Shaping a minibinder against an Enterococcus PTS EIIB domain

A tryptophan sits in a loop near the start of the target, a PTS EIIB type-3 domain-containing protein from Enterococcus. Its broad indole ring offers both a nonpolar face and a hydrogen bond donor. A helical minibinder of 92 residues was varied against the site around it. Every structure and every shift in binding described here came from computation, and none was checked by experiment.

Target sequence: MSIQNVLLLQEHPFKWNSPPRILANILKGEFDSNHLRIKVADYQKLKQQKVSANLILIEPTAKYLKPHVERLYGNQAKVEVMELNAYTALNAPLLIQQIQENLT

Starting binder: DEEQRALEEFIAYLEEEARKSRGPDTRELKEEIVEVFRRMRALGLSKEQKEEAIANKGYFKLTFEQNDAEVLRNALRVARENYRQVVEEASQ

In silico complex, binder last:
């Protein structure tokens, strides 16, 4: 086991750039050497399919989903709400800090 | 249609929030964001594009409530990129 899967969860399907997708793209471009795999998915996908994750970060606008996601994935993943300032400011360094704190 | 009504309500909400803003720098940024959505609406969006335009309304509402210039500059960038996507889709 050498790859940690981090899922950035948005509430709705979205084809355009969403804040979780923007953050994921920044992280992939700037942070690829720490055995992290960054993925984005919406809540409907989580209900329909088993998605592999060690950490799930829910976008703050959908924080009410936390207990529901914990019910589905809590025995295999840590479930947290994405830090608000990382989300609103699109602050990838702050998001990486949150990820590292919750994977250790 | 339902998506058009939702889009109009969202834009009207942002317009009112910008009008209530007292900080001149953050008010100007909010007004620029509103103008992007107005331009998007003026392009004549498809049903799917209207759904996409309001999918991130919670994000924009949070950035307006936070009323921080750096946050609003990032929100303006997001809105402008979404506008470019609409224009690009129209050219396909």
């Amino acid at each position: 086991m050498s790859i940690q899967n981090v899922l950035l969860l948005q509430e709705h399907p979205f084809k355009w750039n969403s804040p979780p997708r923007i953050l994921a793209n920044i992280l992939k471009g700037e942070f690829d050497s720490n055995h992290l795999r960054i993925k984005v998915a919406d809540y409907q996908k989580l209900k329909q399919q088993k998605v592999s994750a060690n950490l799930i970060l829910i976008e703050p606008t959908a924080k009410y989903l936390k207990p529901h996601v914990e019910r589905l994935y809590g025995n295999q993943a840590k479930v947290e709400v994405m830090e608000l300032n990382a989300y609103t400011a699109l602050n990838a360094p702050l998001l990486i800090q949150q990820i590292q704190e919750n994977l250790t | 249609d339902e998506e058009q009504r939702a889009l109009e309500e969202f834009i009207a909400y942002l317009e009112e929030e910008a009008r209530k803003s007292r900080g001149p720098d953050t008010r100007e940024l909010k007004e620029e964001i509103v103008e992007v959505f107005r331009r998007m609406r003026a392009l004549g969006l498809s049903k799917e594009q209207k759904e996409e335009a309001i999918a991130n309304k919670g994000y924009f509402k949070l950035t307006f409530e936070q009323n921080d210039a750096e946050v609003l500059r990032n929100a303006l960038r997001v809105a402008r990129e979404n506008y470019r996507q609409v224009v690009e889709e129209a050219s396909q």

Below, names such as W16 always denote target residues, while binder residues are given by position. The binder's third helix ran from the loop holding F14, K15 and W16 to a patch around Y87 and T88, and its fourth helix also reached both regions. Each design was made from the incumbent, the best so far, and compared with it.

The first design combined E to D at position 48, A to G at position 53 and Q to L at position 66, all in the third helix. The glutamate had grazed K15, the alanine had grazed W16, and the glutamine had hydrogen bonded to N85 and T88. The result was a large predicted loss. Leucine still lay against T88 but could form neither bond, and glycine may also have loosened the helix.

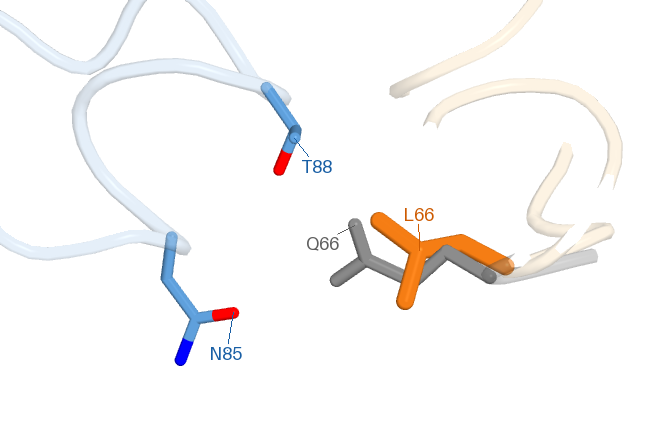
Q to L at position 66 beside N85 and T88, with the old side chain gray, the new one orange and target residues blue. These views use one predicted model apiece and draw its polar contacts as dashes; a bond that most other predictions lack is treated as absent in the text.

Next came Q to N at position 49, which had brushed W16, and V to I at position 71, which rested on T88 and A89 from the fourth helix. Predicted binding was essentially unchanged, and the incumbent stayed. Isoleucine kept the same partners, while asparagine added hydrogen bonds to K15 and W16 without evident benefit.

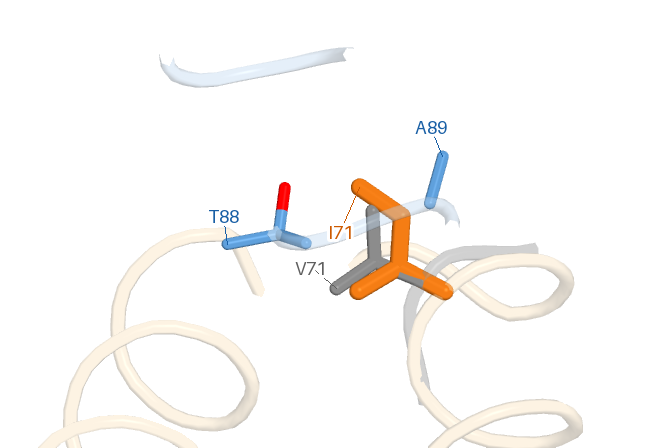
V to I at position 71, with T88 and A89.

M to W at position 40, in the second helix and just within reach of W16, was paired with E to R at position 89, a fourth-helix hydrogen bond partner of W16. The pair was expected to hurt. The new tryptophan hardly met the target, and arginine leaned on W16 without the bond, perhaps also placing an unwelcome positive charge near K15.

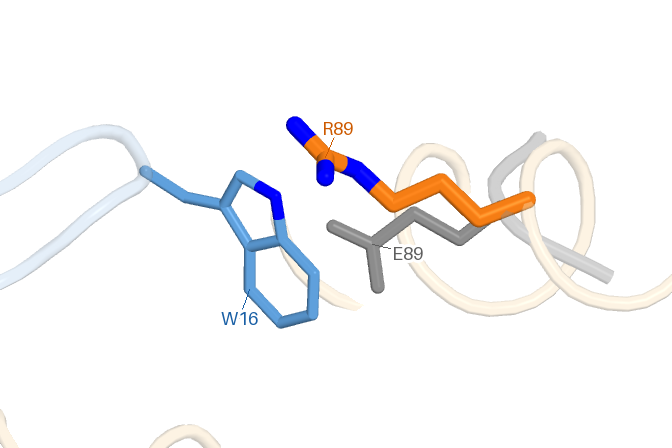
E to R at position 89, with W16.

Another design made Q to E at position 49, T to Q at position 63 and Q to Y at position 66. The first two had skimmed W16 and T88 respectively, and the third had bonded to N85 and T88. A large predicted loss followed. Positions 49 and 63 made firmer contact, but tyrosine kept only the N85 bond, and position 59 slipped off T88. The ring may have been too bulky there.

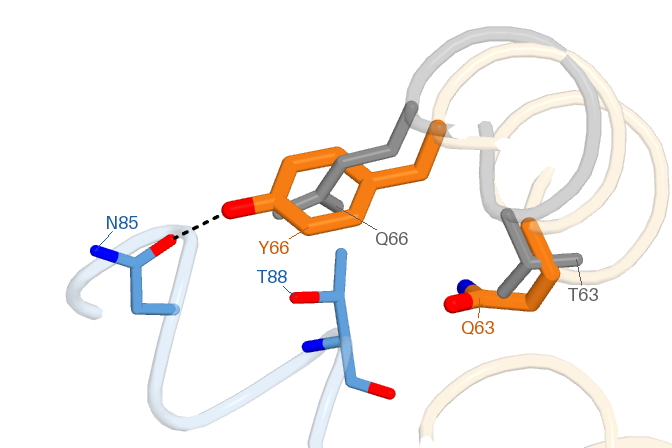
Q to Y at position 66 and T to Q at position 63, with N85 and T88.

I to V at position 11, away from the interface in the first helix, accompanied Y to H at position 59, where tyrosine lay against P19, Y87 and T88. This was a predicted loss. Histidine no longer reached T88, suggesting that a smaller, more polar ring covered the patch less well.

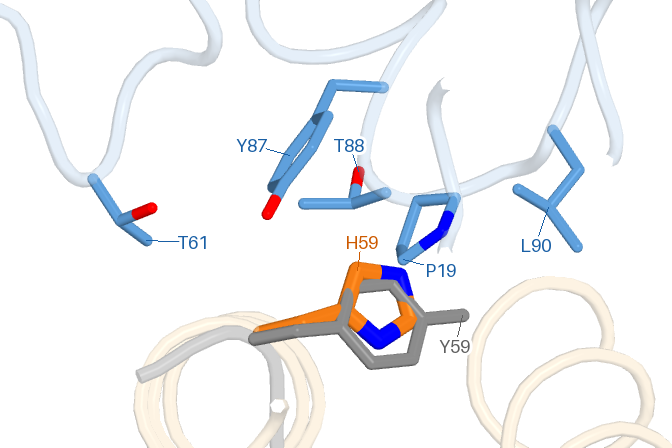
Y to H at position 59, with P19, Y87 and T88.

Leucine had touched T61 and Y87, and glutamate had bonded to W16, before L to V at position 62 and E to Q at position 89. These replacements were expected to hurt. Valine met T88 instead, probably too short for leucine's partners, and glutamine only brushed W16.

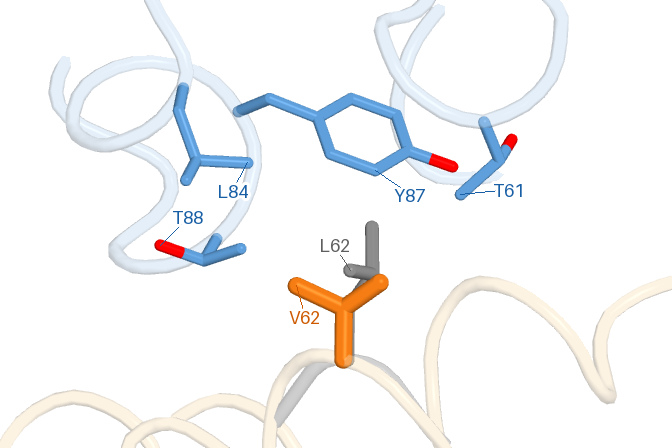
L to V at position 62, with T61, Y87 and T88.

N to Q at position 56, which had rested on F14, came with S to A at position 91, which had no lasting target contact. The design gave a predicted gain and became the incumbent. Glutamine lightly touched F14, W16, N17 and S18, and position 48 settled against K15. These contacts hardly explain the gain, though both new residues generally favor helices more than the old.

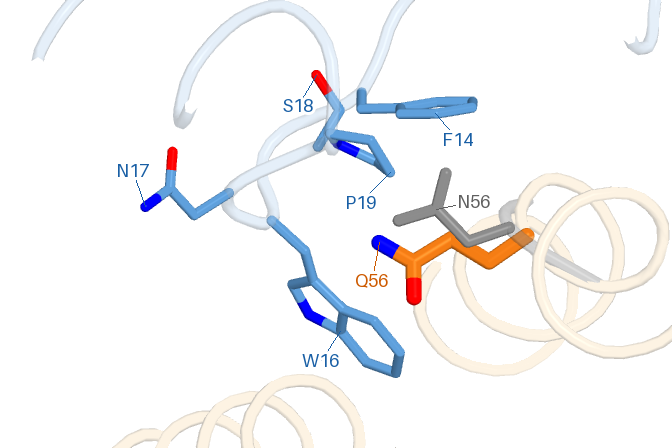
N to Q at position 56, with F14, W16, N17 and S18.

The next design carried L to F at position 62, E to K at position 81 and Q to N at position 85. Leucine now sat against T61, L84 and Y87, glutamate grazed N17, and glutamine lay on W16. The predicted loss was large. Phenylalanine traded Y87 for P60, lysine left the target, and asparagine stayed on W16. Since valine had also lost Y87, leucine's shape may matter at position 62.

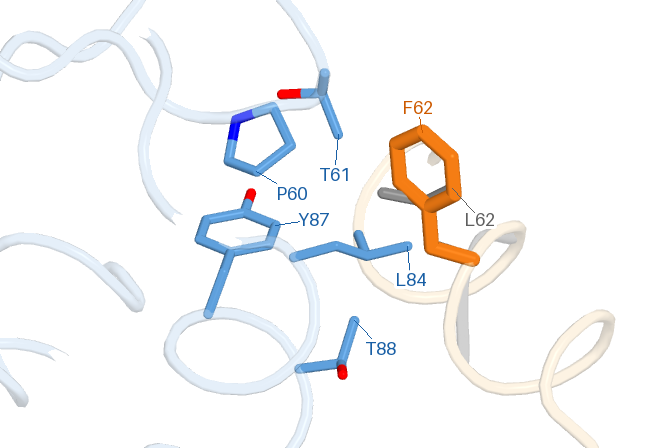
L to F at position 62, with P60, T61, L84 and Y87.

G to M at position 58, marginally near T61, was tried with Q to M at position 66, the partner of N85 and T88. Together they were expected to hurt badly. The methionines lay against T61 and T88 respectively, but the hydrogen bonds from position 66 vanished. Every substitute there had lost the T88 bond, hinting at a preference for glutamine, although none was tested alone.

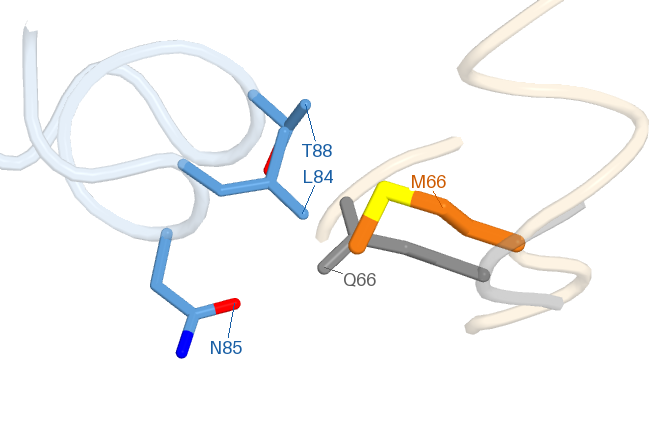
Q to M at position 66, with L84, N85 and T88.

E to Q at position 52 altered a third-helix residue that lay along F14, K15 and W16 and bonded to the backbone of the latter two. With it came Q to M at position 56, a light contact of the same loop. The outcome was a predicted loss. Glutamine kept the backbone bonds but no longer nestled against K15, plausibly for want of a negative charge, while methionine shifted to P19.

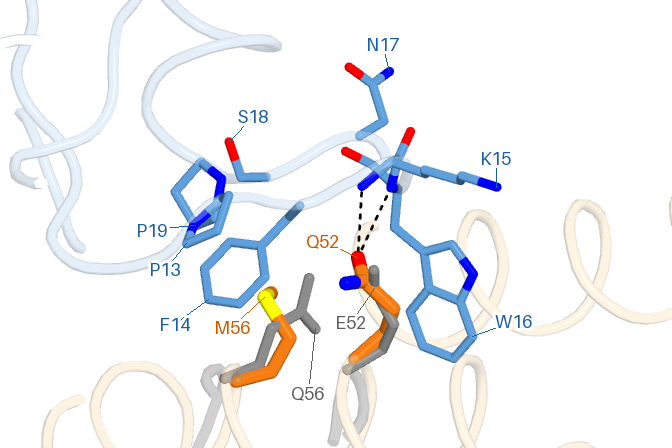
E to Q at position 52 and Q to M at position 56, with the loop from P13 to P19.

E to D at position 52, on that loop, was then combined with Y to W at position 59, on P19, Y87 and T88. This was expected to help, and both replacements passed into the incumbent. Aspartate preserved glutamate's contacts. Tryptophan lay against P19, Y87 and L90 and hydrogen bonded to the backbone of Y87 and T88, while position 56 bonded to the N17 backbone. The larger ring, able both to cover nonpolar surface and to donate a bond, was the likelier cause.

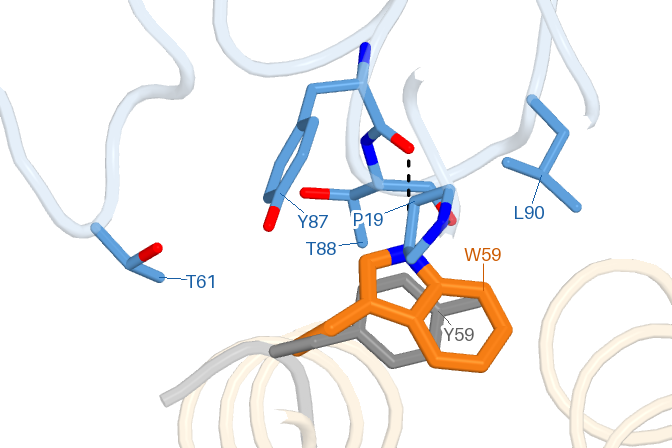
Y to W at position 59, with P19, Y87, T88 and L90.

In the fourth helix, A to P at position 69, off the interface, joined N to K at position 74, by now only grazing A89. Predicted binding held level, and neither was kept. Lysine bonded to the A89 backbone and lay along L90, so either those contacts added little or proline offset them.

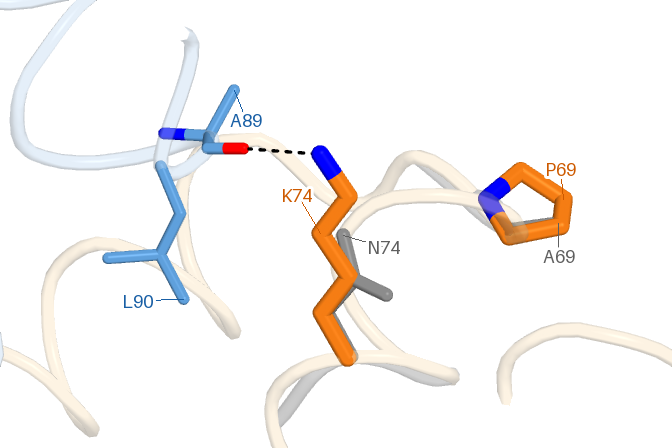
N to K at position 74 and A to P at position 69, with A89 and L90.

D to E at position 52, on the F14 to W16 loop, was coupled with N to L at position 82, on W16. A large loss was predicted. Both kept their partners, but positions 40 and 53 lost their contact with W16 and position 56 its bond to N17. Because glutamate had served in earlier incumbents, suspicion fell on leucine, which may have disturbed the fit around the indole.

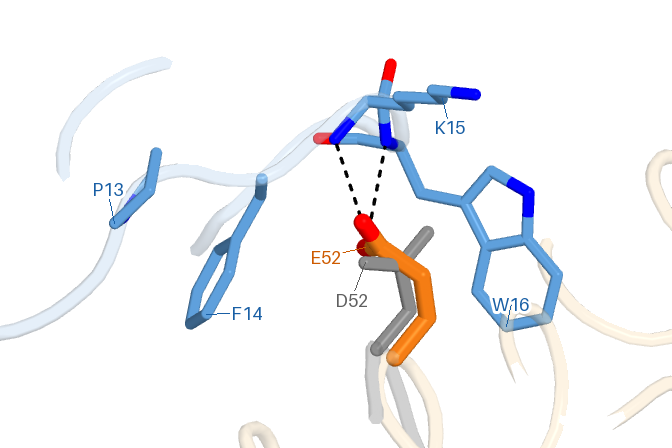
D to E at position 52, with F14, K15 and W16.

A further design made D to S at position 52, on the same loop, A to V at position 53, on W16, and W to H at position 59, on P19, Y87 and L90. It was expected to hurt severely. Valine stayed on W16, but serine lost the W16 backbone bond, and histidine gave up L90 and both backbone bonds. Smaller side chains apparently weakened both ends of the interface.

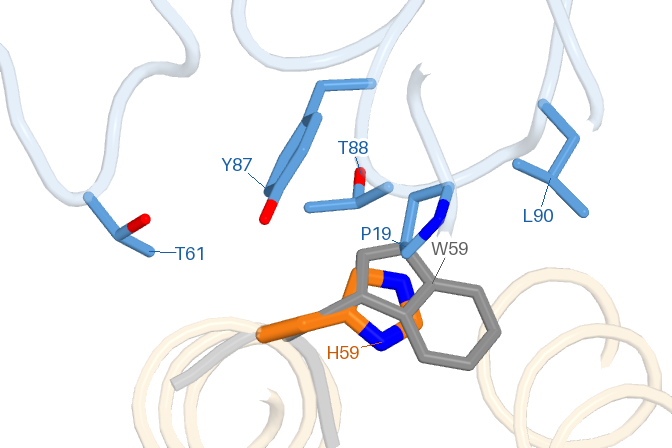
W to H at position 59, with P19, Y87, T88 and L90.

D to E at position 52 was tried again, with N to K at position 74 and Q to N at position 85. Aspartate had held the loop, while the other two had skimmed A89 and W16 respectively. The combination brought a predicted gain and became the incumbent. Glutamate kept the loop contacts, lysine engaged the A89 backbone and L90, asparagine settled on W16, and position 48 formed a salt bridge with K15. Each replacement had appeared before in a design that did not advance, so none could be credited alone.

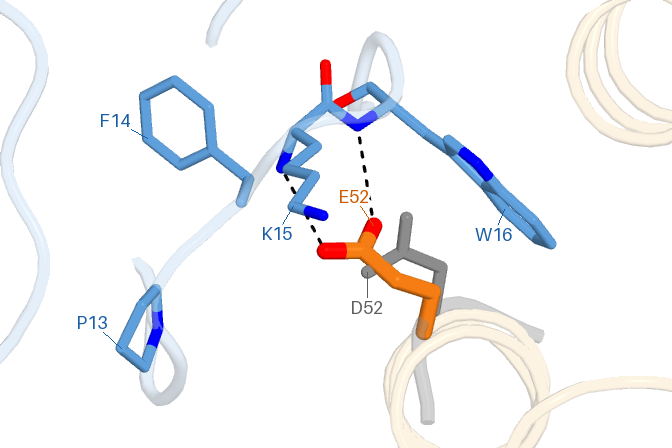
D to E at position 52, with P13, F14, K15 and W16.

Then came A to Y at position 53, which rested on W16, with E to M at position 81 and E to R at position 89, light contacts of N17 and W16 respectively. The predicted loss was large. Methionine still grazed N17 and arginine met W16, but tyrosine left W16 and position 52 lost its backbone bonds. The bulky ring may have pushed the loop away.

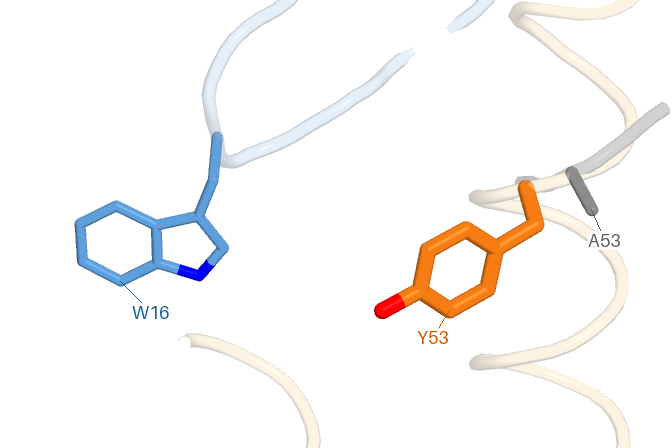
A to Y at position 53, with W16.

M to L at position 40, at the fringe of W16, accompanied E to K at position 48 and E to R at position 52, both partners of K15. The set was expected to hurt. Leucine and lysine made no lasting contact, and arginine kept F14 and W16 but lost K15 and the backbone bonds. Charge repulsion by K15 was a plausible reason.

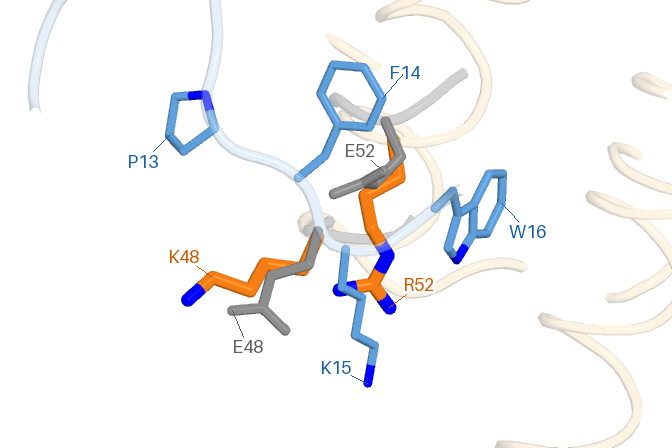
E to R at position 52 and E to K at position 48, with F14, K15 and W16.

E to F at position 52 and W to H at position 59 replaced residues bonded to the target backbone in the two regions. A large predicted loss resulted. Phenylalanine spread from P13 to W16 without hydrogen bonding, and histidine retained only P19 and Y87. Added nonpolar contact seemed unable to make up for the missing bonds.

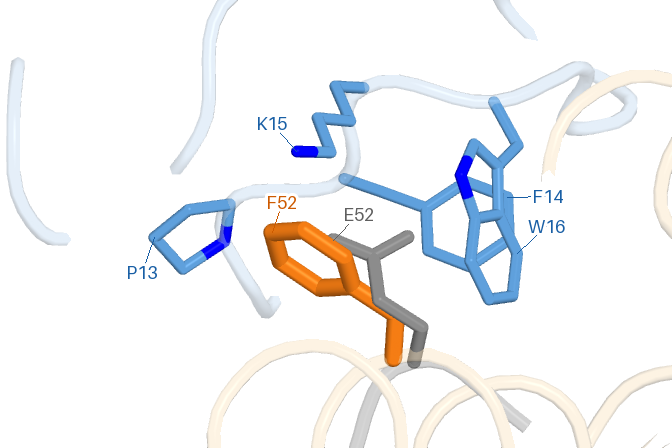
E to F at position 52, with P13, F14, K15 and W16.

E to K at position 52, A to Y at position 53 and A to K at position 55 changed residues touching the F14 to W16 loop, W16 and H12 respectively. This was expected to hurt greatly. The binder could not be placed reliably, so its contacts offered no explanation, though bulk and positive charge near K15 were reasonable suspects.

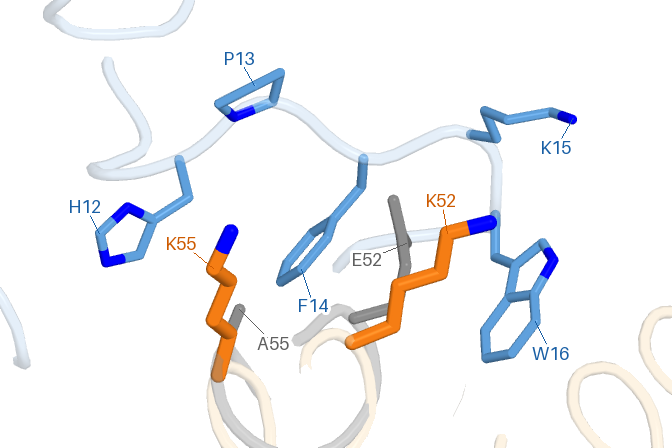
E to K at position 52 and A to K at position 55, with the loop from H12 to W16.

The best design overall was the fifteenth, a large predicted gain over the start with a confidently modelled interface. It carried glutamine at position 56, tryptophan at 59, lysine at 74, asparagine at 85 and alanine at 91.

Final binder: DEEQRALEEFIAYLEEEARKSRGPDTRELKEEIVEVFRRMRALGLSKEQKEEAIAQKGWFKLTFEQNDAEVLRKALRVARENYRNVVEEAAQ

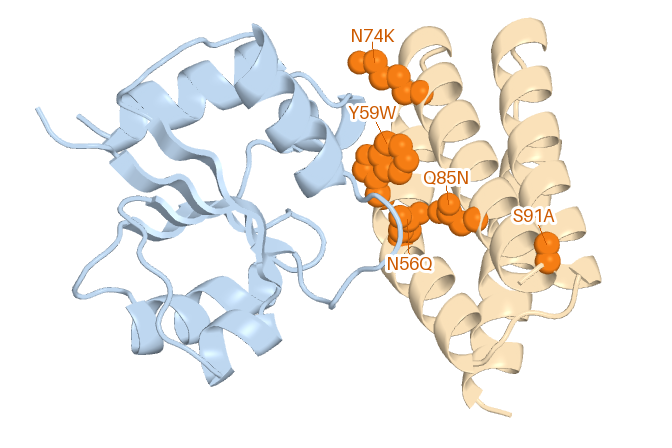
The final complex, with the target pale blue, the binder pale orange and side chains that differ from the start as orange spheres.

The predictions favored a binder that held both regions, although replacements always came in groups and individual preferences remain inferences. At the loop, they favored an acidic residue at position 52 to bond with the K15 and W16 backbone, glutamate at 48 for K15, and glutamine at 56 for the N17 backbone. Around W16 they favored alanine at 53 and asparagine at 82 and 85, alongside valine at 86.

At the other region they favored tryptophan at position 59, leucine at 62, valine or isoleucine at 71, and possibly lysine at 74. Glutamine at 66 fared best, even though the final model showed it simply resting on T88. They disfavored positive charge facing K15, bulk at 53, histidine at 59, and nonpolar substitutes at 52, 66 and 82.